Student: A tryptophan sits in a helix at this site on the CdiI immunity protein domain-containing protein from Actinopolyspora. The target sequence is: MGKWEQFVADCERGYPYDREDYFNDRTFRGSIEDVLNAPVLQDFSEMVVFRTRVEIIDARFRPLLIPDVFPKFGEEEWWLRGLVRYARRKLVSEVWESFGVEIAEVE

The starting binder is an antibody Fv: VH: QVQLVQSGAEVKKPGASVKVSCKASGYTFTRFLIHWVRQAPGQGLEWMGYINPSSGDASYHQNFKDRVTMTRDTSISTAYMELSRLRSDDTAVYYCARRATEDIGGGQLGIWGQGTTVTVSS VL: DIVMSQSPSSLSASVGDRVTITCKSSQSLSPHEYAREQLAWYQQKPGKSPKLLIYWADKRESGVPDRFSGSGSGTDFTLTISSLQPEDFATYYCQQSTRGITFGQGTKLEIK

Modelled complex:
């Protein structure tokens, strides 16, 4: 949970690291999805609090994304299909150079 | 409402320089790269480079790297392209351009200036 | 540079015809297994700036009529106009922006 929240906070302020770090960091949400879908965990009261916390953090992150930049990921994997619409210089320059994708630079 | 308005036509002699301006309005100037594209009479489109108005950093196509300088003035939301050591084959219409919207990532140029004709002749 | 080759260089057609223009890149425009090809199509009329028609190979820009469609992937791309209208006679350019920016040489579409 902490790594996903920290990543989202970094993205809100303008993601400051490189392309490889961004694409690695966004995968933290995949581990959370595995927990949310684990049948053995669904009956625990702690899961109510956990789901609520994930929903709050996801509500902060979803609006930051250009949707469907990476369309070969499934639609349920929305955090992988999208790309942040703004970041700091390093990610901005690298997504342009690697994918021809232009996103806004913020300070 | 989003506009790129360029400076007027120029006539130059070989060996001179030209500086074309591109004034942006209707959006946050520092959020979008400004690309420069030229078109010689009867020819296709040739990408020259871009400037990042936030940082002031520019990236140039190799064909122009030693003759072109791209700058901007954020206080008046204006980008500039200067081409030096002009030759007759630099005669062209010069365009500034920006990507269509913030919500479509990529190098597709949806907003174009009206173009600036530069004529280089003796 | 990635070279973009358009075919044909010019084309004569009548109002109501279906027209196909092709664009071939010297390298694959698929920069990553999951990322979209950055391939665009433009229309340009004499004395006017280019107008964006298609982005991401197959997506129409806002306000572009349904008769314009794009397709293709990798190295081979196609612009189709399903039923030509009088206002469609123009020059058409493809453009890649996967690695730098390069334009095709253009296809002039004339009424005949």
């Amino acid at each position: 949970m902490g790594k996903w929240e920290q990543f989202v906070a970094d993205c809100e302020r303008g993601y400051p690291y490189d392309r490889e770090d961004y694409f690695n960091d966004r995968t933290f949400r995949g581990s959370i999805e595995d927990v949310l879908n684990a049948p053995v965990l669904q009956d625990f009261s702690e899961m109510v609090v956990f789901r609520t916390r994930v929903e709050i953090i996801d509500a902060r992150f979803r609006p930051l994304l250009i949707p469907d930049v990476f369309p070969k990921f499934g639609e349920e994997e929305w955090w992988l299909r999208g790309l942040v619409r703004y970041a700091r210089r390093k990610l901005v320059s690298e997504v342009w150079e690697s994918f021809g994708v232009e996103i806004a630079e913020v300070e | 409402q989003v506009q790129l308005v360029q400076s007027g036509a120029e006539v130059k002699k070989p060996g001179a320089s030209v500086k074309v301006s591109c004034k942006a309005s209707g959006y946050t100037f520092t959020r979008f790269l400004i690309h420069w594209v030229r078109q010689a009479p009867g020819q296709g489109l040739e990408w020259m480079g871009y400037i990042n108005p936030s940082s002031g950093d520019a990236s140039y196509h190799q064909n122009f790297k030693d003759r072109v300088t791209m700058t901007r003035d954020t206080s008046i939301s204006t980008a500039y392209m200067e081409l030096s050591r002009l030759r007759s084959d630099d005669t062209a219409v010069y365009y500034c351009a920006r990507r269509a919207t913030e919500d479509i990532g990529g190098g597709q140029l949806g907003i174009w200036g009206q173009g600036t004709t530069v004529t280089v002749s003796s | 540079d990635i070279v973009m080759s358009q075919s044909p260089s010019s084309l004569s057609a009548s109002v109501g015809d279906r027209v196909t223009i092709t664009c071939k890149s010297s390298q694959s425009l698929s920069p990553h297994e999951y990322a979209r090809e950055q391939l665009a199509w433009y229309q340009q009329k004499p004395g006017k700036s280019p107008k964006l028609l298609i982005y991401w190979a197959d997506k129409r820009e806002s306000g572009v009529p349904d008769r314009f469609s794009g397709s293709g992937s990798g190295t081979d791309f196609t612009l189709t106009i399903s039923s030509l209208q009088p206002e469609d006679f123009a020059t058409y350019y493809c453009q890649q922006s996967t690695r730098g920016i390069t334009f095709g040489q253009g296809t002039k579409l004339e009424i005949k």

How does it meet that tryptophan?

Tutor: H:H35, H:Y50 and L:I101 rest against it, at W96. H: and L: mark the binder's heavy and light chains, each numbered sequentially, and target residues have no prefix. Elsewhere, heavy-chain loops form salt bridges with R85, R89 and E102, while CDR-L1 covers F70 and F99. All structures and binding effects here are predictions and may be mistaken.

Student: With the start as our reference, what does H:G107Y/L:P31Y do?

Tutor: That variant is a poorer predicted binder. In the reference, H:G107 in CDR-H3 shares a backbone hydrogen bond with G100, and L:P31 in CDR-L1 lies against F99. With two tyrosines there, the binder cannot be placed reliably, so its contacts are unknown. Replacing glycine and proline may reshape the loops, but neither mutation can be singled out.

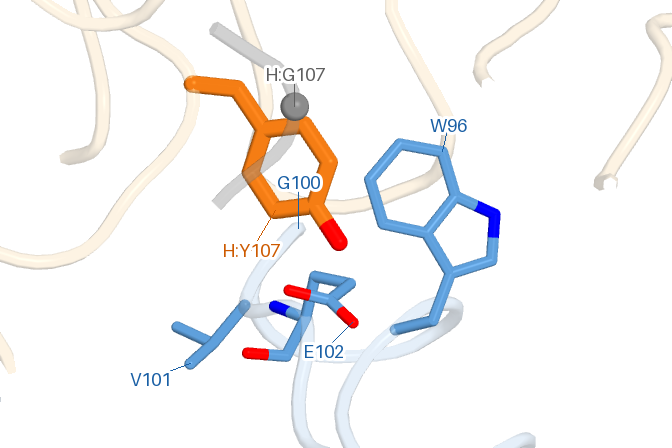
H:G107Y is shown near W96, G100, V101 and E102, with the old side chain gray, the new one orange and target residues blue. Here and below, any dashes link polar atoms that lie close in one sampled model; the text counts only contacts that most of the models share.

Student: What about H:L33F/L:R99K?

Tutor: It is a far better predicted binder and becomes the reference. In CDR-H1, H:L33 touches E102 and hydrogen-bonds to it through its own backbone. Phenylalanine keeps both contacts and also reaches V92 and W96, while H:S55 now meets R89. Position L:99 in CDR-L3 makes no lasting contact with either side chain. A ring covering the hydrophobic patch is the likelier explanation, though the mutations come together.

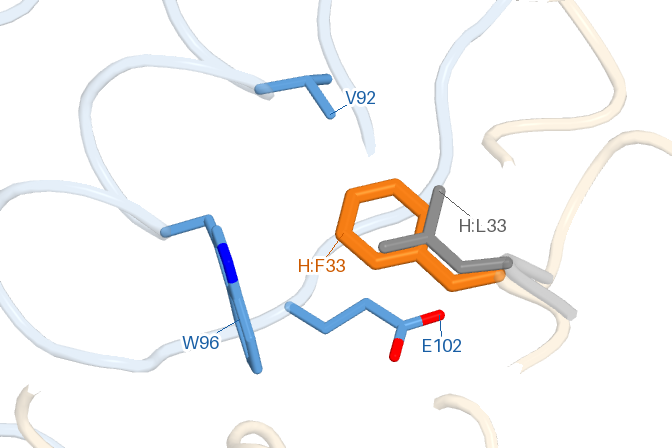
H:L33F is shown with V92, W96 and E102.

Student: How does H:F33Y/H:S55D compare?

Tutor: The pair is predicted to be deleterious. Tyrosine holds on to W96 and E102 but loses V92. In CDR-H2, H:D55 adds a salt bridge to the existing R89 contact, yet also brings its negative charge close to E105. H:R99 gains a hydrogen bond to the E102 backbone. Lost packing or charge repulsion could outweigh those gains.

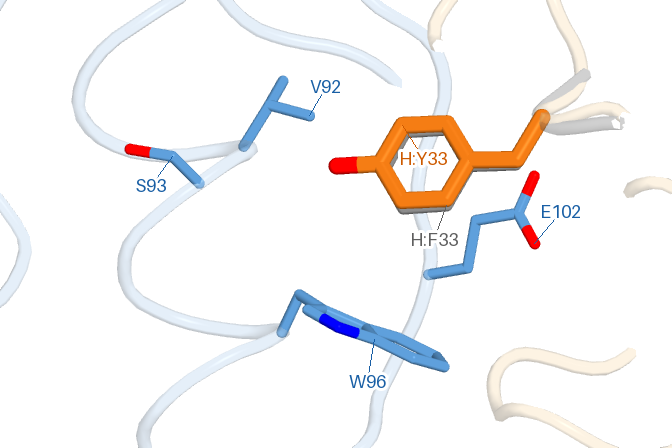
H:F33Y is shown with V92, S93, W96 and E102.

Student: And L:R36N/L:E37D, in CDR-L1?

Tutor: This gives a better predicted binder, so both mutations join the reference. Like the arginine, L:N36 hydrogen-bonds to the D68 backbone, pairs its backbone with that of V69 and leans on P71. Position L:37 has no consistent contact before or after. Elsewhere, H:G105 gains a backbone hydrogen bond with E102 and L:H32 reaches F70, while L:E33 loses a hydrogen bond to K72. The shorter side chains may let the loop settle differently, but their separate effects are unknown.

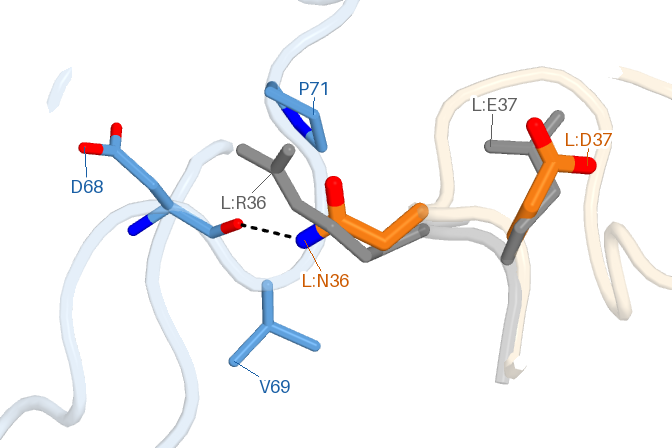
L:R36N/L:E37D is shown with D68, V69 and P71.

Student: What does H:F33Y do alone?

Tutor: It is predicted to be deleterious. Tyrosine retains the contacts with V92, W96 and E102, and H:R99 picks up I103, but the H:G105 bond to E102 and the H:H32 contact with F70 disappear. Perhaps accommodating a hydroxyl beside this hydrophobic patch shifts the wider interface.

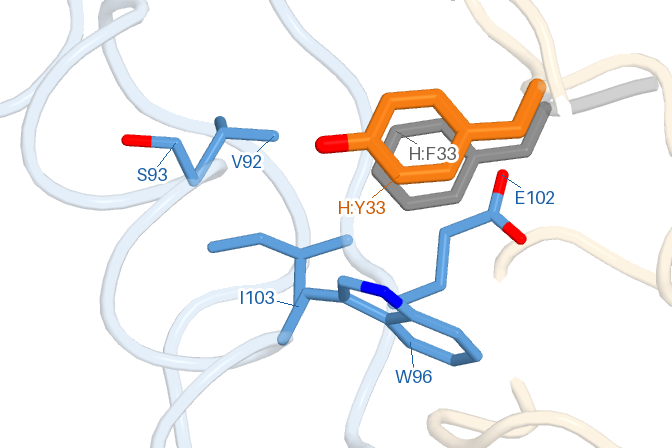
H:F33Y is shown with V92, S93, W96, E102 and I103.

Student: How does L:N36L/L:I101F fare?

Tutor: It is a far poorer predicted binder. L:L36 still touches P71 but loses the hydrogen bonds with D68 and V69. In CDR-L3, L:F101 contacts W96 as the isoleucine does. Leucine has no polar side-chain group to offer the target's backbone, which may be costly, although crowding by the phenylalanine could also contribute.

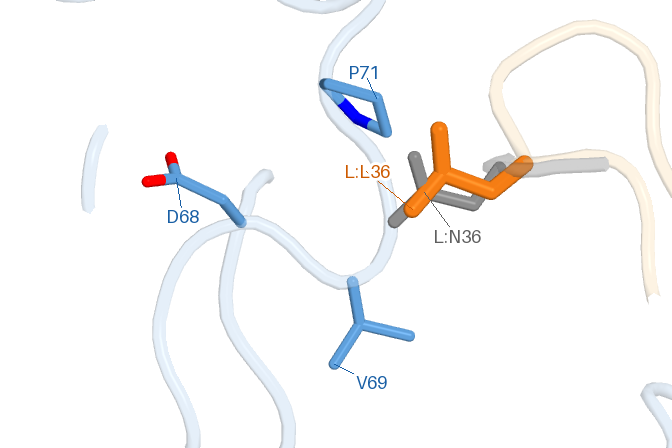
L:N36L is shown with D68, V69 and P71.

Student: What happens with H:R31N/H:R99N?

Tutor: Together they are predicted to be strongly deleterious. H:N31 in CDR-H1 preserves the contact with A104. In CDR-H3, however, H:R99 lies against E102 and forms a salt bridge, whereas the short, neutral asparagine only grazes it. H:H35 gains a hydrogen bond to E102, but the backbone bonds from H:G105 and H:G107 go, as does the L:W56 contact with V69. The missing charge pair is a plausible cause, though it is not isolated here.

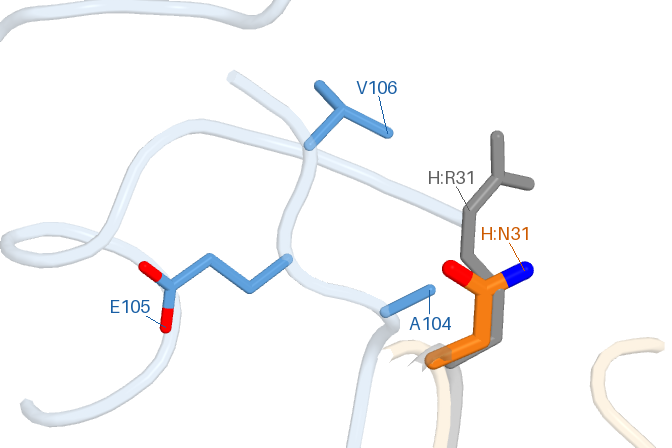
H:R31N is shown with A104, E105 and V106.

Student: And H:F33G/H:S55G?

Tutor: The result is a poorer predicted binder. H:G33 keeps the backbone hydrogen bond to E102 but none of the ring's packing, and H:G55 leaves R89 and merely brushes E105. H:H35 and H:S54 gain hydrogen bonds, while H:G107 loses its bond with G100 and H:D57 comes near the similarly charged E105. Removing both side chains probably leaves the surfaces less well matched.

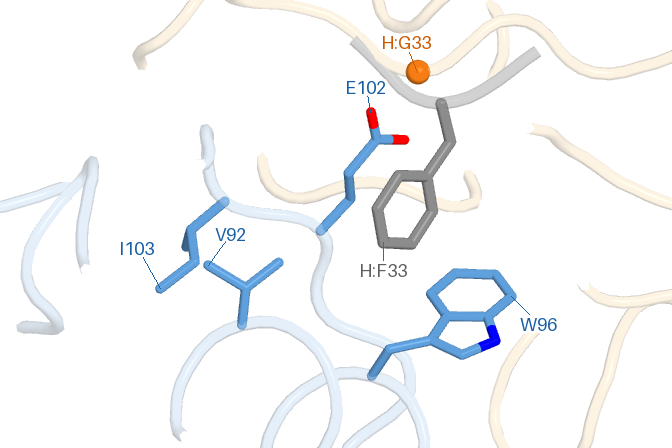
H:F33G is shown with V92, W96, E102 and I103.

Student: What is the effect of H:Y50V, in CDR-H2?

Tutor: It is predicted to be beneficial and is carried into the reference. Both tyrosine and valine sit against W96, so the contacts do not explain the gain. A compact hydrophobic side chain may simply fit more easily among the residues surrounding the tryptophan.

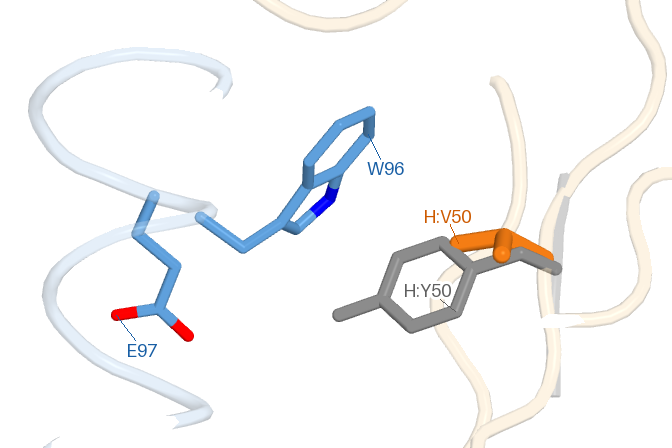
H:Y50V is shown with W96 and E97.

Student: From there, what does H:V50Y/H:R99K do?

Tutor: It makes a poorer predicted binder. The restored tyrosine still contacts W96. H:K99 touches E102 and hydrogen-bonds to its backbone, but lacks the arginine's salt bridge despite having the same charge. H:S54 gains a bond to the E105 backbone. Since tyrosine is already less favored at H:50, the lysine's own cost is uncertain.

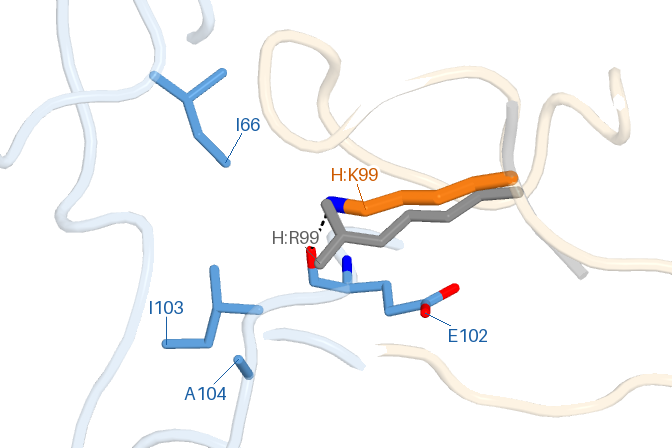
H:R99K is shown with I66, E102, I103 and A104.

Student: How about H:F33W?

Tutor: This mutation is predicted to be deleterious. Tryptophan reaches the same three target residues as phenylalanine, but H:V50 loses W96, H:S55 loses R89, and H:G105 loses its bond with E102. The larger ring system may hold its neighbors away from the target.

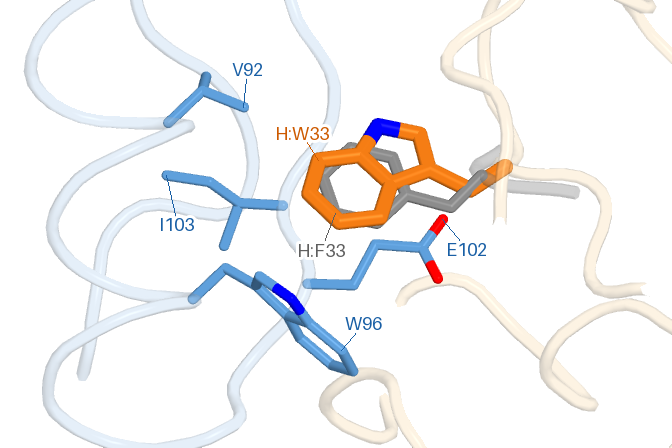
H:F33W is shown with V92, W96, E102 and I103.

Student: What comes of H:S54T, in CDR-H2?

Tutor: It is predicted to be neutral, and the reference keeps serine. Threonine maintains the contact with E105, adds a hydrogen bond to its backbone and reaches E107, while H:R31 loses A104. These changes may offset one another, or contacts near the target's chain end may matter little.

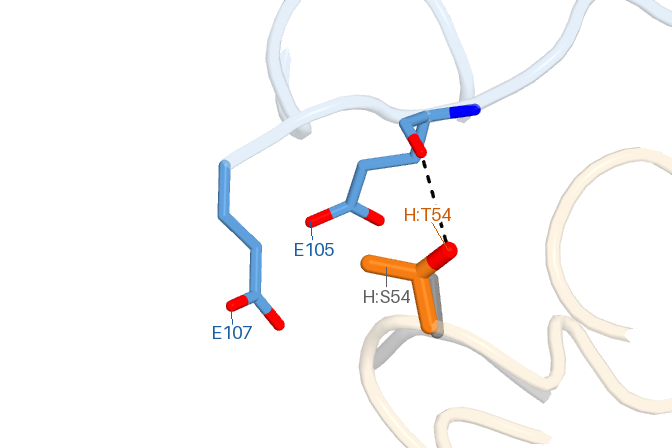
H:S54T is shown with E105 and E107.

Student: And H:G106R, in CDR-H3?

Tutor: That variant is a far poorer predicted binder. The glycine lightly skims G100, V101 and E102, and the arginine skims only E102, a difference too small to explain the result. Both flanking glycines form backbone hydrogen bonds with the target, so this stretch may depend on glycine's small size or unusual backbone angles.

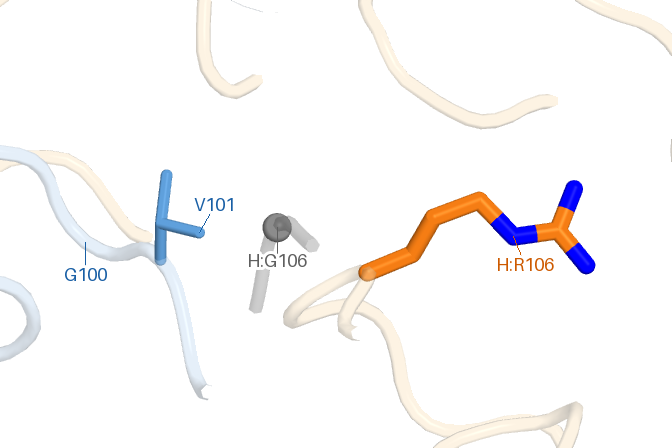
H:G106R is shown with G100 and V101.

Student: How does H:S54A compare?

Tutor: Predicted binding is essentially unchanged, and the reference stands. Alanine rests against E105 just as serine does. Together with the threonine result, this suggests that the hydroxyl is dispensable and several small side chains fit.

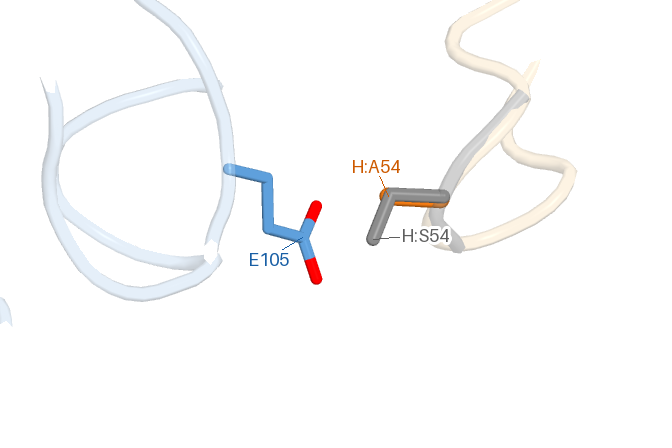
H:S54A is shown with E105.

Student: What does H:F33L do?

Tutor: Restoring leucine is predicted to be strongly deleterious. It keeps the W96 and E102 contacts but loses V92. H:V50 also parts from W96, H:G105 loses its bond with E102, and L:H32 leaves F70. This single mutation supports phenylalanine as the source of the earlier paired gain. Its exact shape probably matters more than bulk, since larger rings also fall short and the glycine variant, against a different reference, suffers less than this one.

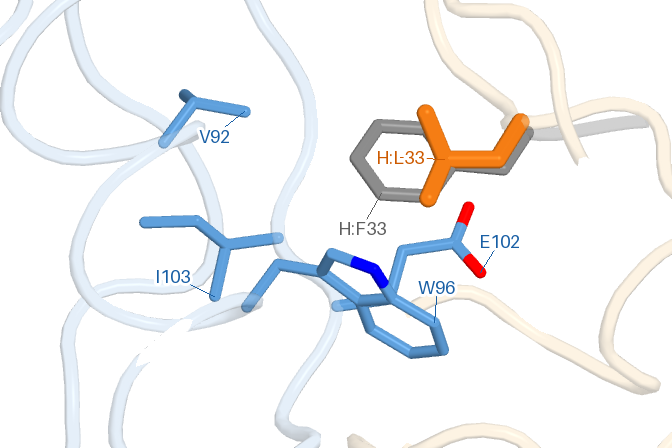
H:F33L is shown with V92, W96, E102 and I103.

Student: Which design is best overall?

Tutor: The one carrying H:L33F/H:Y50V/L:R36N/L:E37D/L:R99K. It is a far better predicted binder than the start, with a confidently modelled interface. Its sequence is: VH: QVQLVQSGAEVKKPGASVKVSCKASGYTFTRFFIHWVRQAPGQGLEWMGVINPSSGDASYHQNFKDRVTMTRDTSISTAYMELSRLRSDDTAVYYCARRATEDIGGGQLGIWGQGTTVTVSS VL: DIVMSQSPSSLSASVGDRVTITCKSSQSLSPHEYANDQLAWYQQKPGKSPKLLIYWADKRESGVPDRFSGSGSGTDFTLTISSLQPEDFATYYCQQSTKGITFGQGTKLEIK

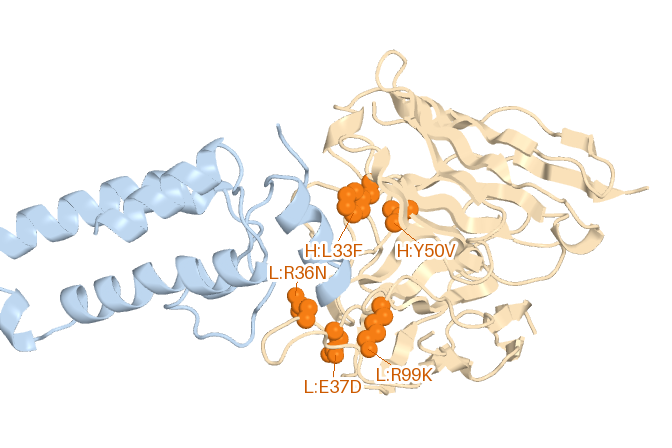
The whole final complex is shown with the target pale blue, the binder pale orange and side chains that differ from the start as orange spheres.

Student: So what does this target want from a binder?

Tutor: The predictions favor a close hydrophobic fit around V92 and W96, with phenylalanine at H:33 and a compact valine at H:50, alongside H:H35 and L:I101. They also favor glycine at H:106, where the CDR-H3 backbone runs along G100 to E102. Paired mutations suggest, less firmly, keeping glycine at H:107, arginine at H:99 for the E102 salt bridge, and a hydrogen-bond donor such as asparagine at L:36 for the D68 backbone. H:54 accepts serine, threonine or alanine.

They argue against smaller, larger or more polar replacements for H:F33, bulky side chains in the CDR-H3 glycine run, and combinations that give up the polar contacts with E102 or with D68 and V69.